Reading a nanobody interface, mutation by mutation

The nanobody covers a patch of an FeS cluster biogenesis domain-containing protein where a short helix, the loop after it and several strands present aromatic, aliphatic and polar side chains. All structures and binding outcomes here are computed predictions, not measurements.

Target: MHITFTDSAVDQLKPHLQDGERSLKLLYDTEGCGCVVSGVPALMLVQEGEKDDVRGQGDPFEVLYQPRYEVFFEPKLTIDYSPQRRSFTLKSDNQIYTNELRFMRT

Starting nanobody: EVQLVESGGGLVQPGGSLTLSCAASGFSSSSNPMAWYRQAPGKKRELVAGVLGDRPIIYMDSVKGRFTISRDNAKNSVYLQMNSLRAEDTAVYYCAAAYLSEDAKKYWGQGTLVTVSS

Predicted structure:
Amino acid sequence: MHITFTDSAVDQLKPHLQDGERSLKLLYDTEGCGCVVSGVPALMLVQEGEKDDVRGQGDPFEVLYQPRYEVFFEPKLTIDYSPQRRSFTLKSDNQIYTNELRFMRT
Amino acid sequence: EVQLVESGGGLVQPGGSLTLSCAASGFSSSSNPMAWYRQAPGKKRELVAGVLGDRPIIYMDSVKGRFTISRDNAKNSVYLQMNSLRAEDTAVYYCAAAYLSEDAKKYWGQGTLVTVSS
């Protein structure tokens, strides 16, 4: 899995990564506490990955991902940010996955 | 041993319909993530539709409203109902699944050919 970040996305994300202690993780958010029962893709800021997380290739940021959900992702993805919508987009060359990619800071 | 076997491909005229099936064996969880991919000649393999549990979670924009992914929980099988077929839907269709064990392996079927031509 390889993820390219647009310049707009880099500008939004770089301030959160400058301390060198956090990484990005692309995941499916499957929380069941009144949220969506099925998973949705999300981008999360984490201090360290979970044991089974895999380190994906990224430009410019490396991205962790869960191998069990890789089946829902094409091998080359792009993360963009729209200042007008104030939201991230997850897409491939073939399709837009979502224009409302959630950025979660825990 | 995990196996995925696709069936239901064939030759169909534009505007026609086909139902693809993917039978999974060697694991019994109906919660496994499963998806259909397709690959046209000279193109990259692309995600078509995905299901988590019994709920569809994604469709490729060009197939929305024409294709429906579903899962038969009792048979551990995933289906792709393809309606209003177009020439650009011509491809080898692959079933993919993630095994929810410790090895977290991704599995692919051998593919089934769909040809949409008059």

Numbering is sequential along each chain and follows no antibody scheme. Mutated residues always belong to the binder, and the partners they touch belong to the target. Each design is made from the current lead, initially the starting nanobody.

What do Ala35→Tyr and Leu52→Ser do together? Ala35 in CDR1 grazes target Val71 and Phe72, while Leu52 in CDR2 rests against Tyr69 and Phe72. The pair is predicted to be deleterious, and no reliable pose emerges. Tyrosine may crowd the interface, or serine may cover the rings poorly.

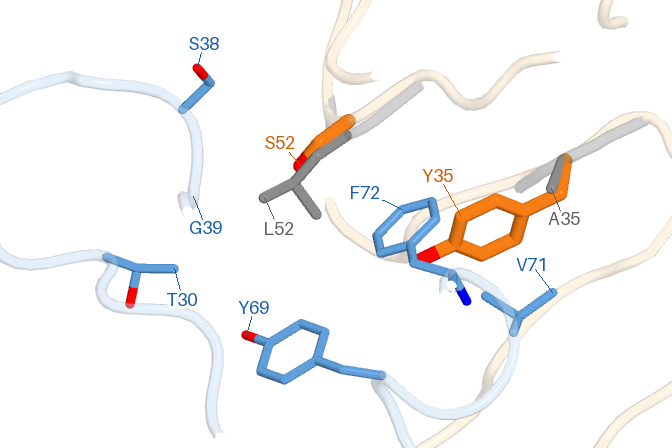
Ala35→Tyr and Leu52→Ser overlaid near target Tyr69, Val71 and Phe72, with old side chains gray, new ones orange and target residues blue. Here and below, any dashes link polar atoms that lie close in one sampled model; the text counts only contacts that most of the models share.

How about Leu52→Ile with Tyr59→Phe? Leu52 meets those two rings, and Tyr59 in CDR2 brushes Gln95. The prediction is deleterious. Both mutations are conservative, and without a dependable pose, contacts cannot explain the loss.

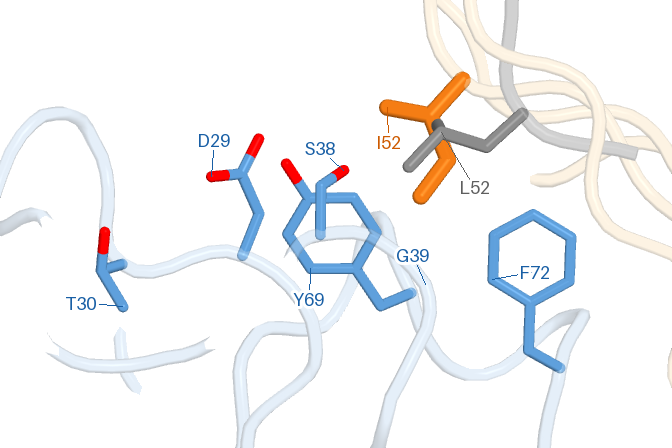
Leu52→Ile beside target Tyr69 and Phe72.

What if Leu52→Val accompanies Leu100→Tyr, whose CDR3 leucine lies against Arg68? This design is predicted to be neutral and is not kept. Valine retains Tyr69 and Phe72, while tyrosine trades Arg68 for Asp52 and Pro67. A smaller aliphatic residue seems workable at 52, though the two effects could cancel.

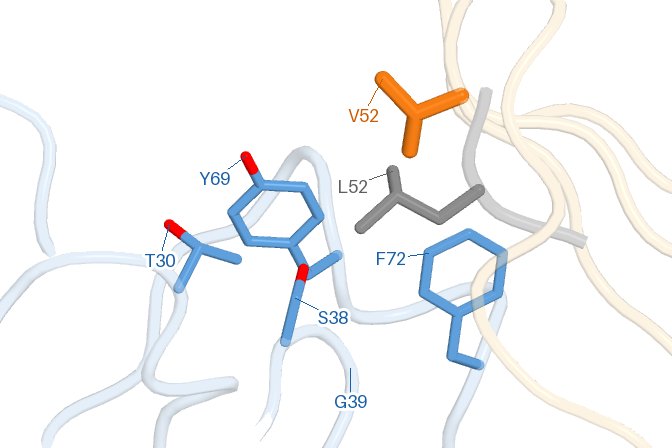
Leu52→Val beside target Tyr69 and Phe72.

How does Tyr59→Phe fare with Ala98→Leu? Tyr59 skims Gln95, and Ala98 in CDR3 contacts Arg68. A strongly deleterious effect is predicted, with no settled pose. Leucine may be too large to sit beside the target helix.

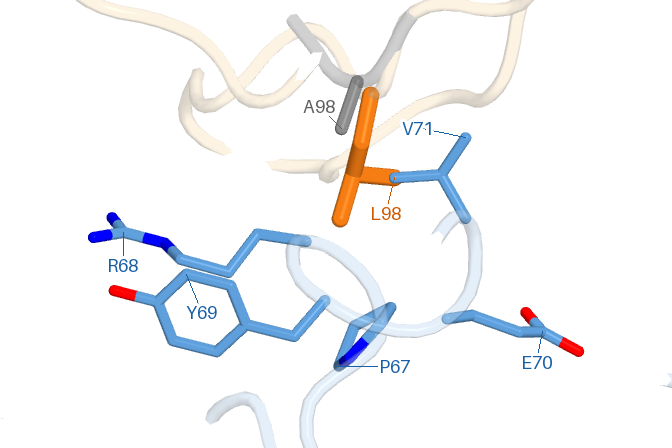
Ala98→Leu overlaid near target Arg68 and Val71.

What follows from Pro33→Met in CDR1 and Leu52→Tyr? Both original residues press on Tyr69 and Phe72. The combination is predicted to be strongly deleterious and leaves the binder's placement uncertain. Two larger side chains plausibly overfill the space around those rings.

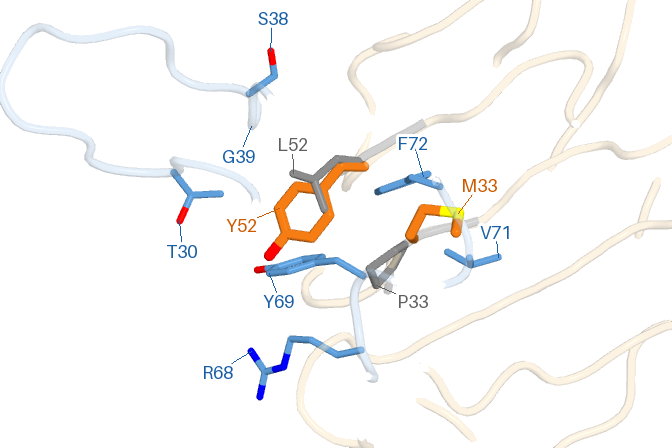
Pro33→Met and Leu52→Tyr overlaid near target Tyr69 and Phe72.

And Pro33→Val with Gly50→Asn? Pro33 covers Tyr69 and Phe72, while Gly50 in CDR2 only just reaches Phe72. The prediction is strongly deleterious, without a trustworthy pose. Proline's rigidity or the room left by glycine could matter.

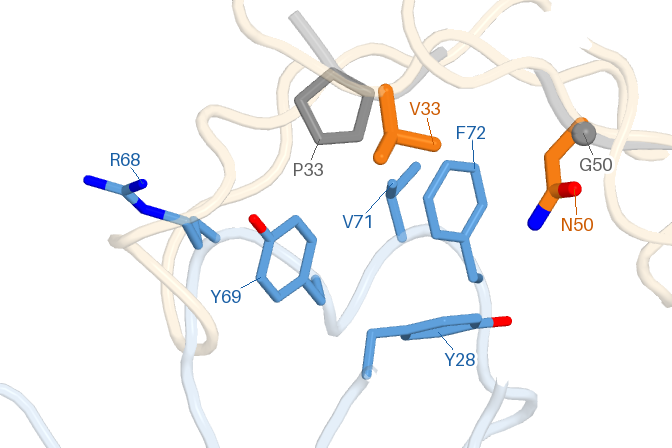
Pro33→Val and Gly50→Asn overlaid near target Tyr69 and Phe72.

What comes of Gly50→Ile and Ala98→Ser, at sites bordering Phe72 and Arg68 respectively? Together they are predicted to be strongly deleterious, and no clear arrangement results. A branched side chain may not fit where glycine sits, although serine could contribute.

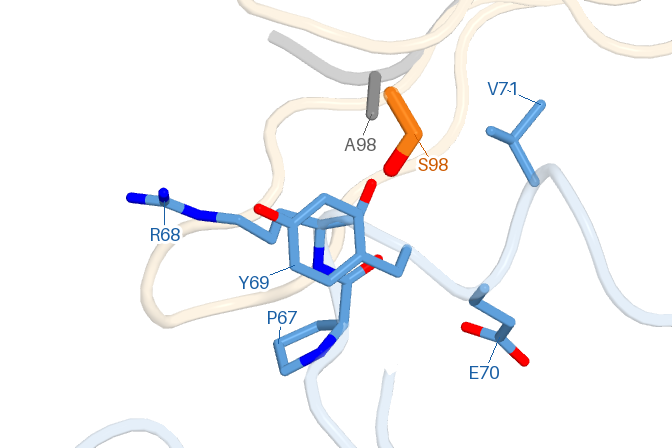
Ala98→Ser overlaid near target Arg68 and Val71.

How does CDR2 respond to Leu52→Tyr and Ile57→Leu? Leu52 touches Tyr69, Ile57 touches Tyr28, and they share Phe72. The predicted effect is strongly deleterious, with the pose unresolved. Tyrosine's bulk is again a suspect.

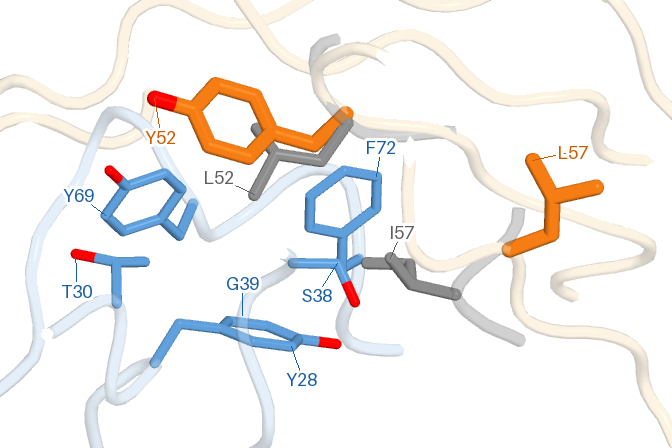
Leu52→Tyr and Ile57→Leu overlaid near target Tyr28, Tyr69 and Phe72.

What happens with Arg55→Ile and Asp103→Gly? Arg55 in CDR2 leans on Ser38, whereas Asp103 in CDR3 has no steady partner. The pair is predicted to be beneficial, and both mutations enter the current lead. Isoleucine merely grazes Val36 and glycine makes no lasting contact, so contacts explain little. Removing a charge beside an uncharged target strand might help, as might a more flexible CDR3.

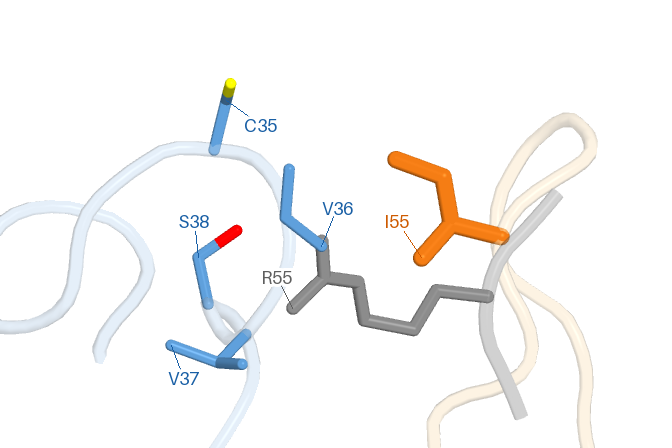
Arg55→Ile beside target Val36 and Ser38.

What do Ala35→Arg and Leu52→Phe do to this lead? Ala35 now sits against Phe72, and Leu52 against Tyr69 and Phe72. They are predicted to be strongly deleterious, yielding no credible pose. Both add bulk, and arginine may also bury a charge on a nonpolar surface.

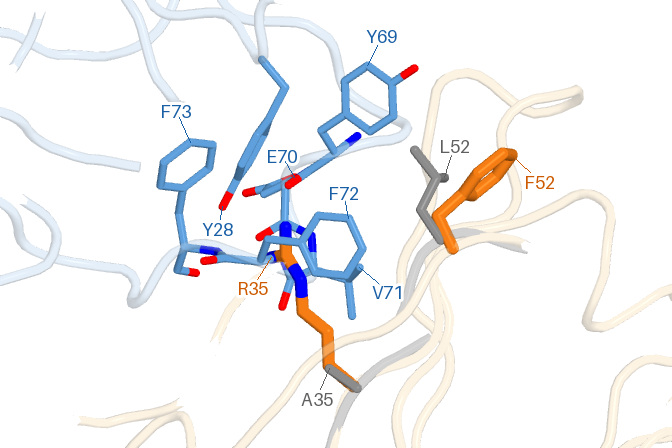
Ala35→Arg and Leu52→Phe overlaid near target Tyr69 and Phe72.

How about Ile58→Gly with Ala104→Gly? Ile58 in CDR2 contacts Tyr97, and Ala104 in CDR3 contacts Pro67. The prediction is strongly deleterious, and the complex is poorly defined. Glycines remove both side chains and probably loosen the loops.

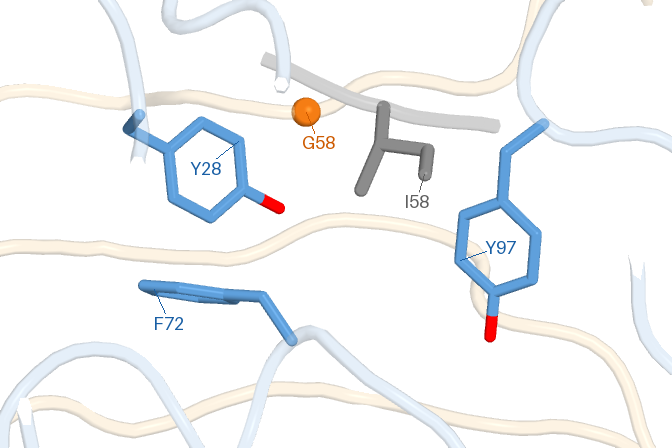
Ile58→Gly beside target Tyr28, Phe72 and Tyr97.

What if Ile58→Thr comes with Lys106→Leu? Ile58 rests on Tyr97, and Lys106 in CDR3 on Val71. This design is predicted to be strongly deleterious. The binder adopts a different pose, with threonine on Val71 and leucine against Tyr28, Gly39, Tyr69 and Phe72, its backbone hydrogen-bonded to that of Gly39. These new contacts apparently fail to make up for the original arrangement.

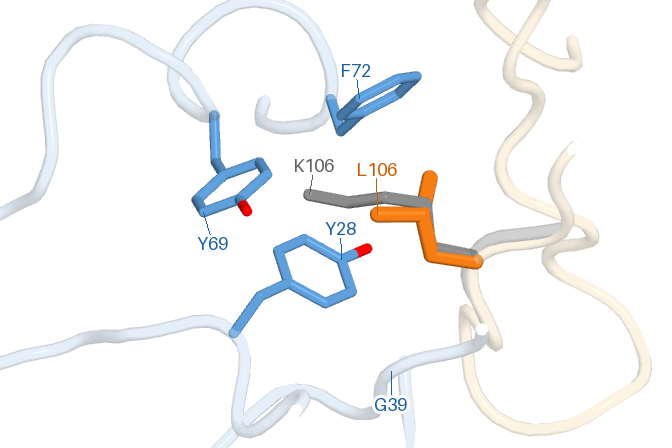
Lys106→Leu near target Tyr28, Gly39, Tyr69 and Phe72, with the earlier binder superimposed.

What results from Pro33→Ala and Gly50→Asn? Pro33 still meets Tyr69 and Phe72, with Gly50 at the edge of Phe72. The predicted outcome is strongly deleterious, with no dependable pose. Alanine is unlikely to crowd anything, which points to the lost proline ring or the added asparagine.

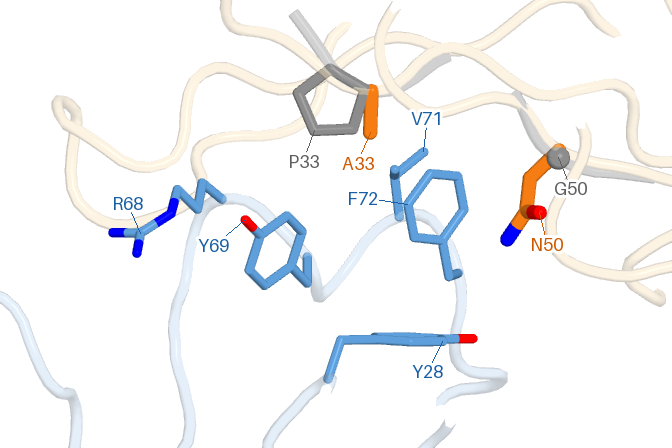
Pro33→Ala and Gly50→Asn overlaid near target Tyr69 and Phe72.

How do the CDR2 mutations Val51→Tyr and Leu52→Ile fare? Val51 brushes Phe72, while Leu52 lies on it and on Tyr69. They are predicted to be strongly deleterious, leaving the pose uncertain. Tyrosine may distort CDR2, and isoleucine's shape may suit the rings less well.

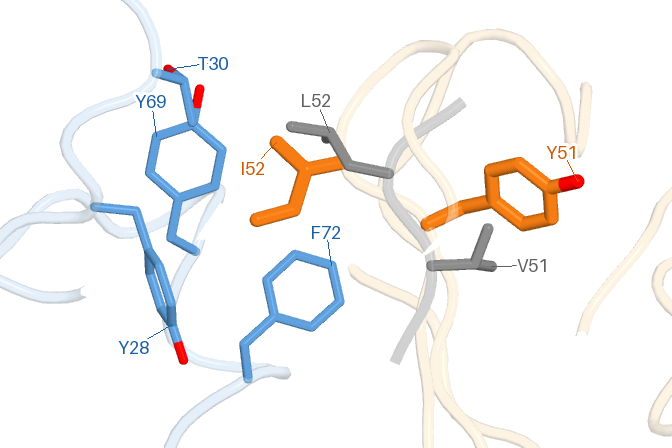
Val51→Tyr and Leu52→Ile beside target Tyr69 and Phe72.

What about Pro33→Leu with Ala97→Ser? The proline contacts Tyr69 and Phe72, and Ala97 in CDR3 skims Val71. A strongly deleterious effect is predicted, without a reliable placement. Leucine preserves hydrophobicity, so proline's shape may be what counts, though serine cannot be excluded.

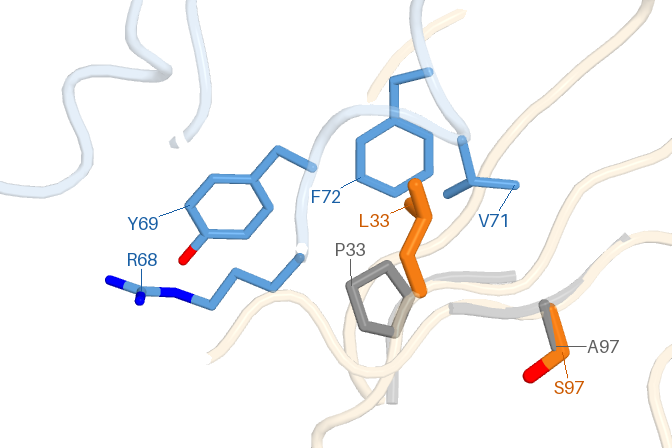
Pro33→Leu and Ala97→Ser overlaid near target Tyr69, Val71 and Phe72.

And Pro33→Ile with Ala96→Arg? Pro33 has the same partners, and Ala96 at the base of CDR3 lightly touches Val71. This pair too is predicted to be strongly deleterious, with no clear pose. Besides the loss of proline, a long charged side chain may be hard to accommodate.

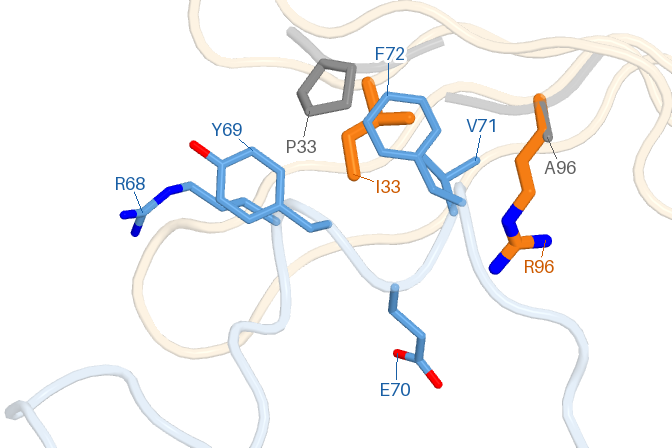
Pro33→Ile and Ala96→Arg overlaid near target Tyr69, Val71 and Phe72.

What do Ile57→Leu and Ala98→Gly bring? Ile57 contacts Tyr28 and Phe72, and Ala98 now rests on Val71. The prediction is deleterious. Leucine keeps Phe72 but exchanges Tyr28 for Gly39, while glycine only grazes Arg68 and Val71. Thinner packing at these sites may outweigh contacts gained elsewhere.

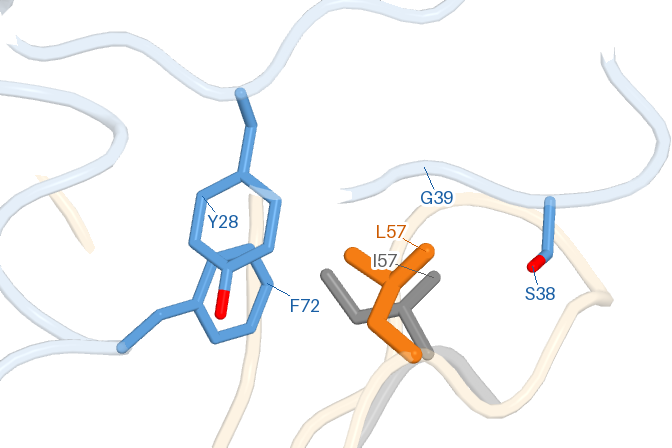
Ile57→Leu beside target Tyr28, Gly39 and Phe72.

How does Met34→Val combine with Lys106→Arg? Met34 in CDR1 brushes Val71 and Phe72, and Lys106 lies against Val71. The design is predicted to be beneficial and becomes the current lead. Arginine keeps Val71 and adds a hydrogen bond to the backbone of Glu70, while valine just reaches Phe72. Binder Pro56 and Ile57 also gain backbone hydrogen bonds with target Ser38 and Gly39. Arginine's longer reach and multiple donors offer a likely explanation, though valine may share the credit.

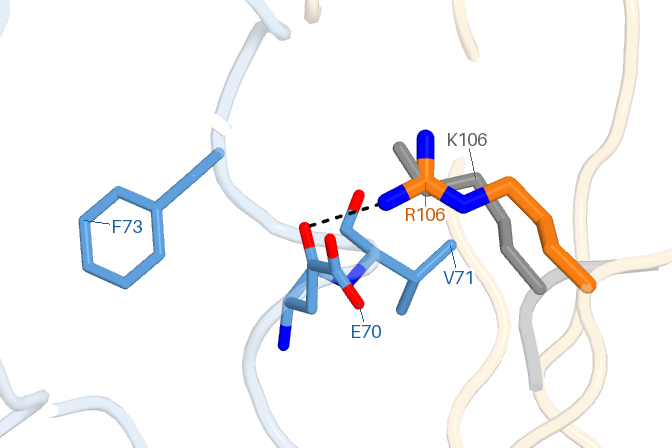
Lys106→Arg beside target Glu70, Val71 and Phe73.

What happens with Pro56→Leu and Tyr99→Asp? Pro56 in CDR2 bonds backbone to backbone with Ser38, and Tyr99 in CDR3 has no steady partner. The pair is predicted to be beneficial, and both mutations are kept. Leucine nestles among Tyr28, Gly39, Tyr69 and Phe72, while aspartate makes no lasting contact. Nearby, binder Ile57 gives up Tyr28 and Phe72, and binder Ile58 picks up Gly39 and Phe72. The gain plausibly comes from CDR2 repacking around a leucine that fits the aromatic patch.

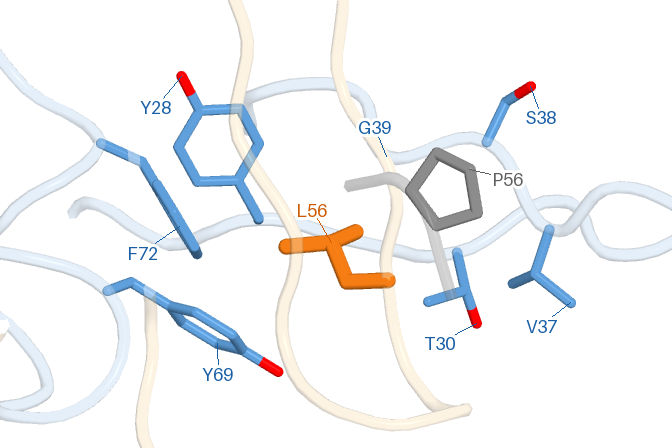
Pro56→Leu near target Tyr28, Gly39, Tyr69 and Phe72, with the earlier binder superimposed.

This design is the best overall, and its mutations together are predicted to be strongly beneficial relative to the start. It carries Met34→Val, Arg55→Ile, Pro56→Leu, Tyr99→Asp, Asp103→Gly and Lys106→Arg.

Final nanobody: EVQLVESGGGLVQPGGSLTLSCAASGFSSSSNPVAWYRQAPGKKRELVAGVLGDILIIYMDSVKGRFTISRDNAKNSVYLQMNSLRAEDTAVYYCAAADLSEGAKRYWGQGTLVTVSS

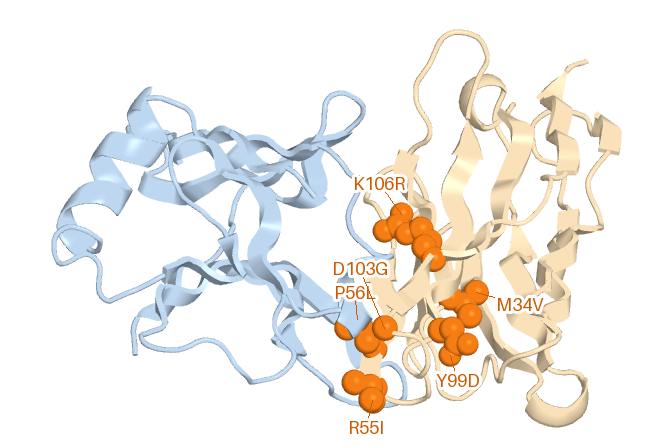
The final complex, with the target pale blue, the binder pale orange and the mutated side chains as orange spheres.

The predictions favor aliphatic cover for target Tyr28, Tyr69 and Phe72, supplied by binder Pro33, Leu52, Leu56 and Ile58. They also favor hydrogen bonds to the target backbone: from binder Arg106 to Glu70, from framework Tyr37 to Val71 and Phe73, and from the backbone of binder Ile57 to Val37 and Gly39. Binder Leu47 and Met60 cover target Tyr97, and binder Lys44 forms a salt bridge with Asp93, although no mutation tests these framework contacts.

The predictions disfavor replacing binder Pro33, placing an aromatic residue or serine at 52, shrinking Ile58, and enlarging the small residues at 35, 50, 96 and 98. Because every mutation comes paired, these preferences remain inferences. The favored binder keeps small residues where it approaches target Val71 and Phe72 and spreads leucine-sized side chains across the aromatic patch.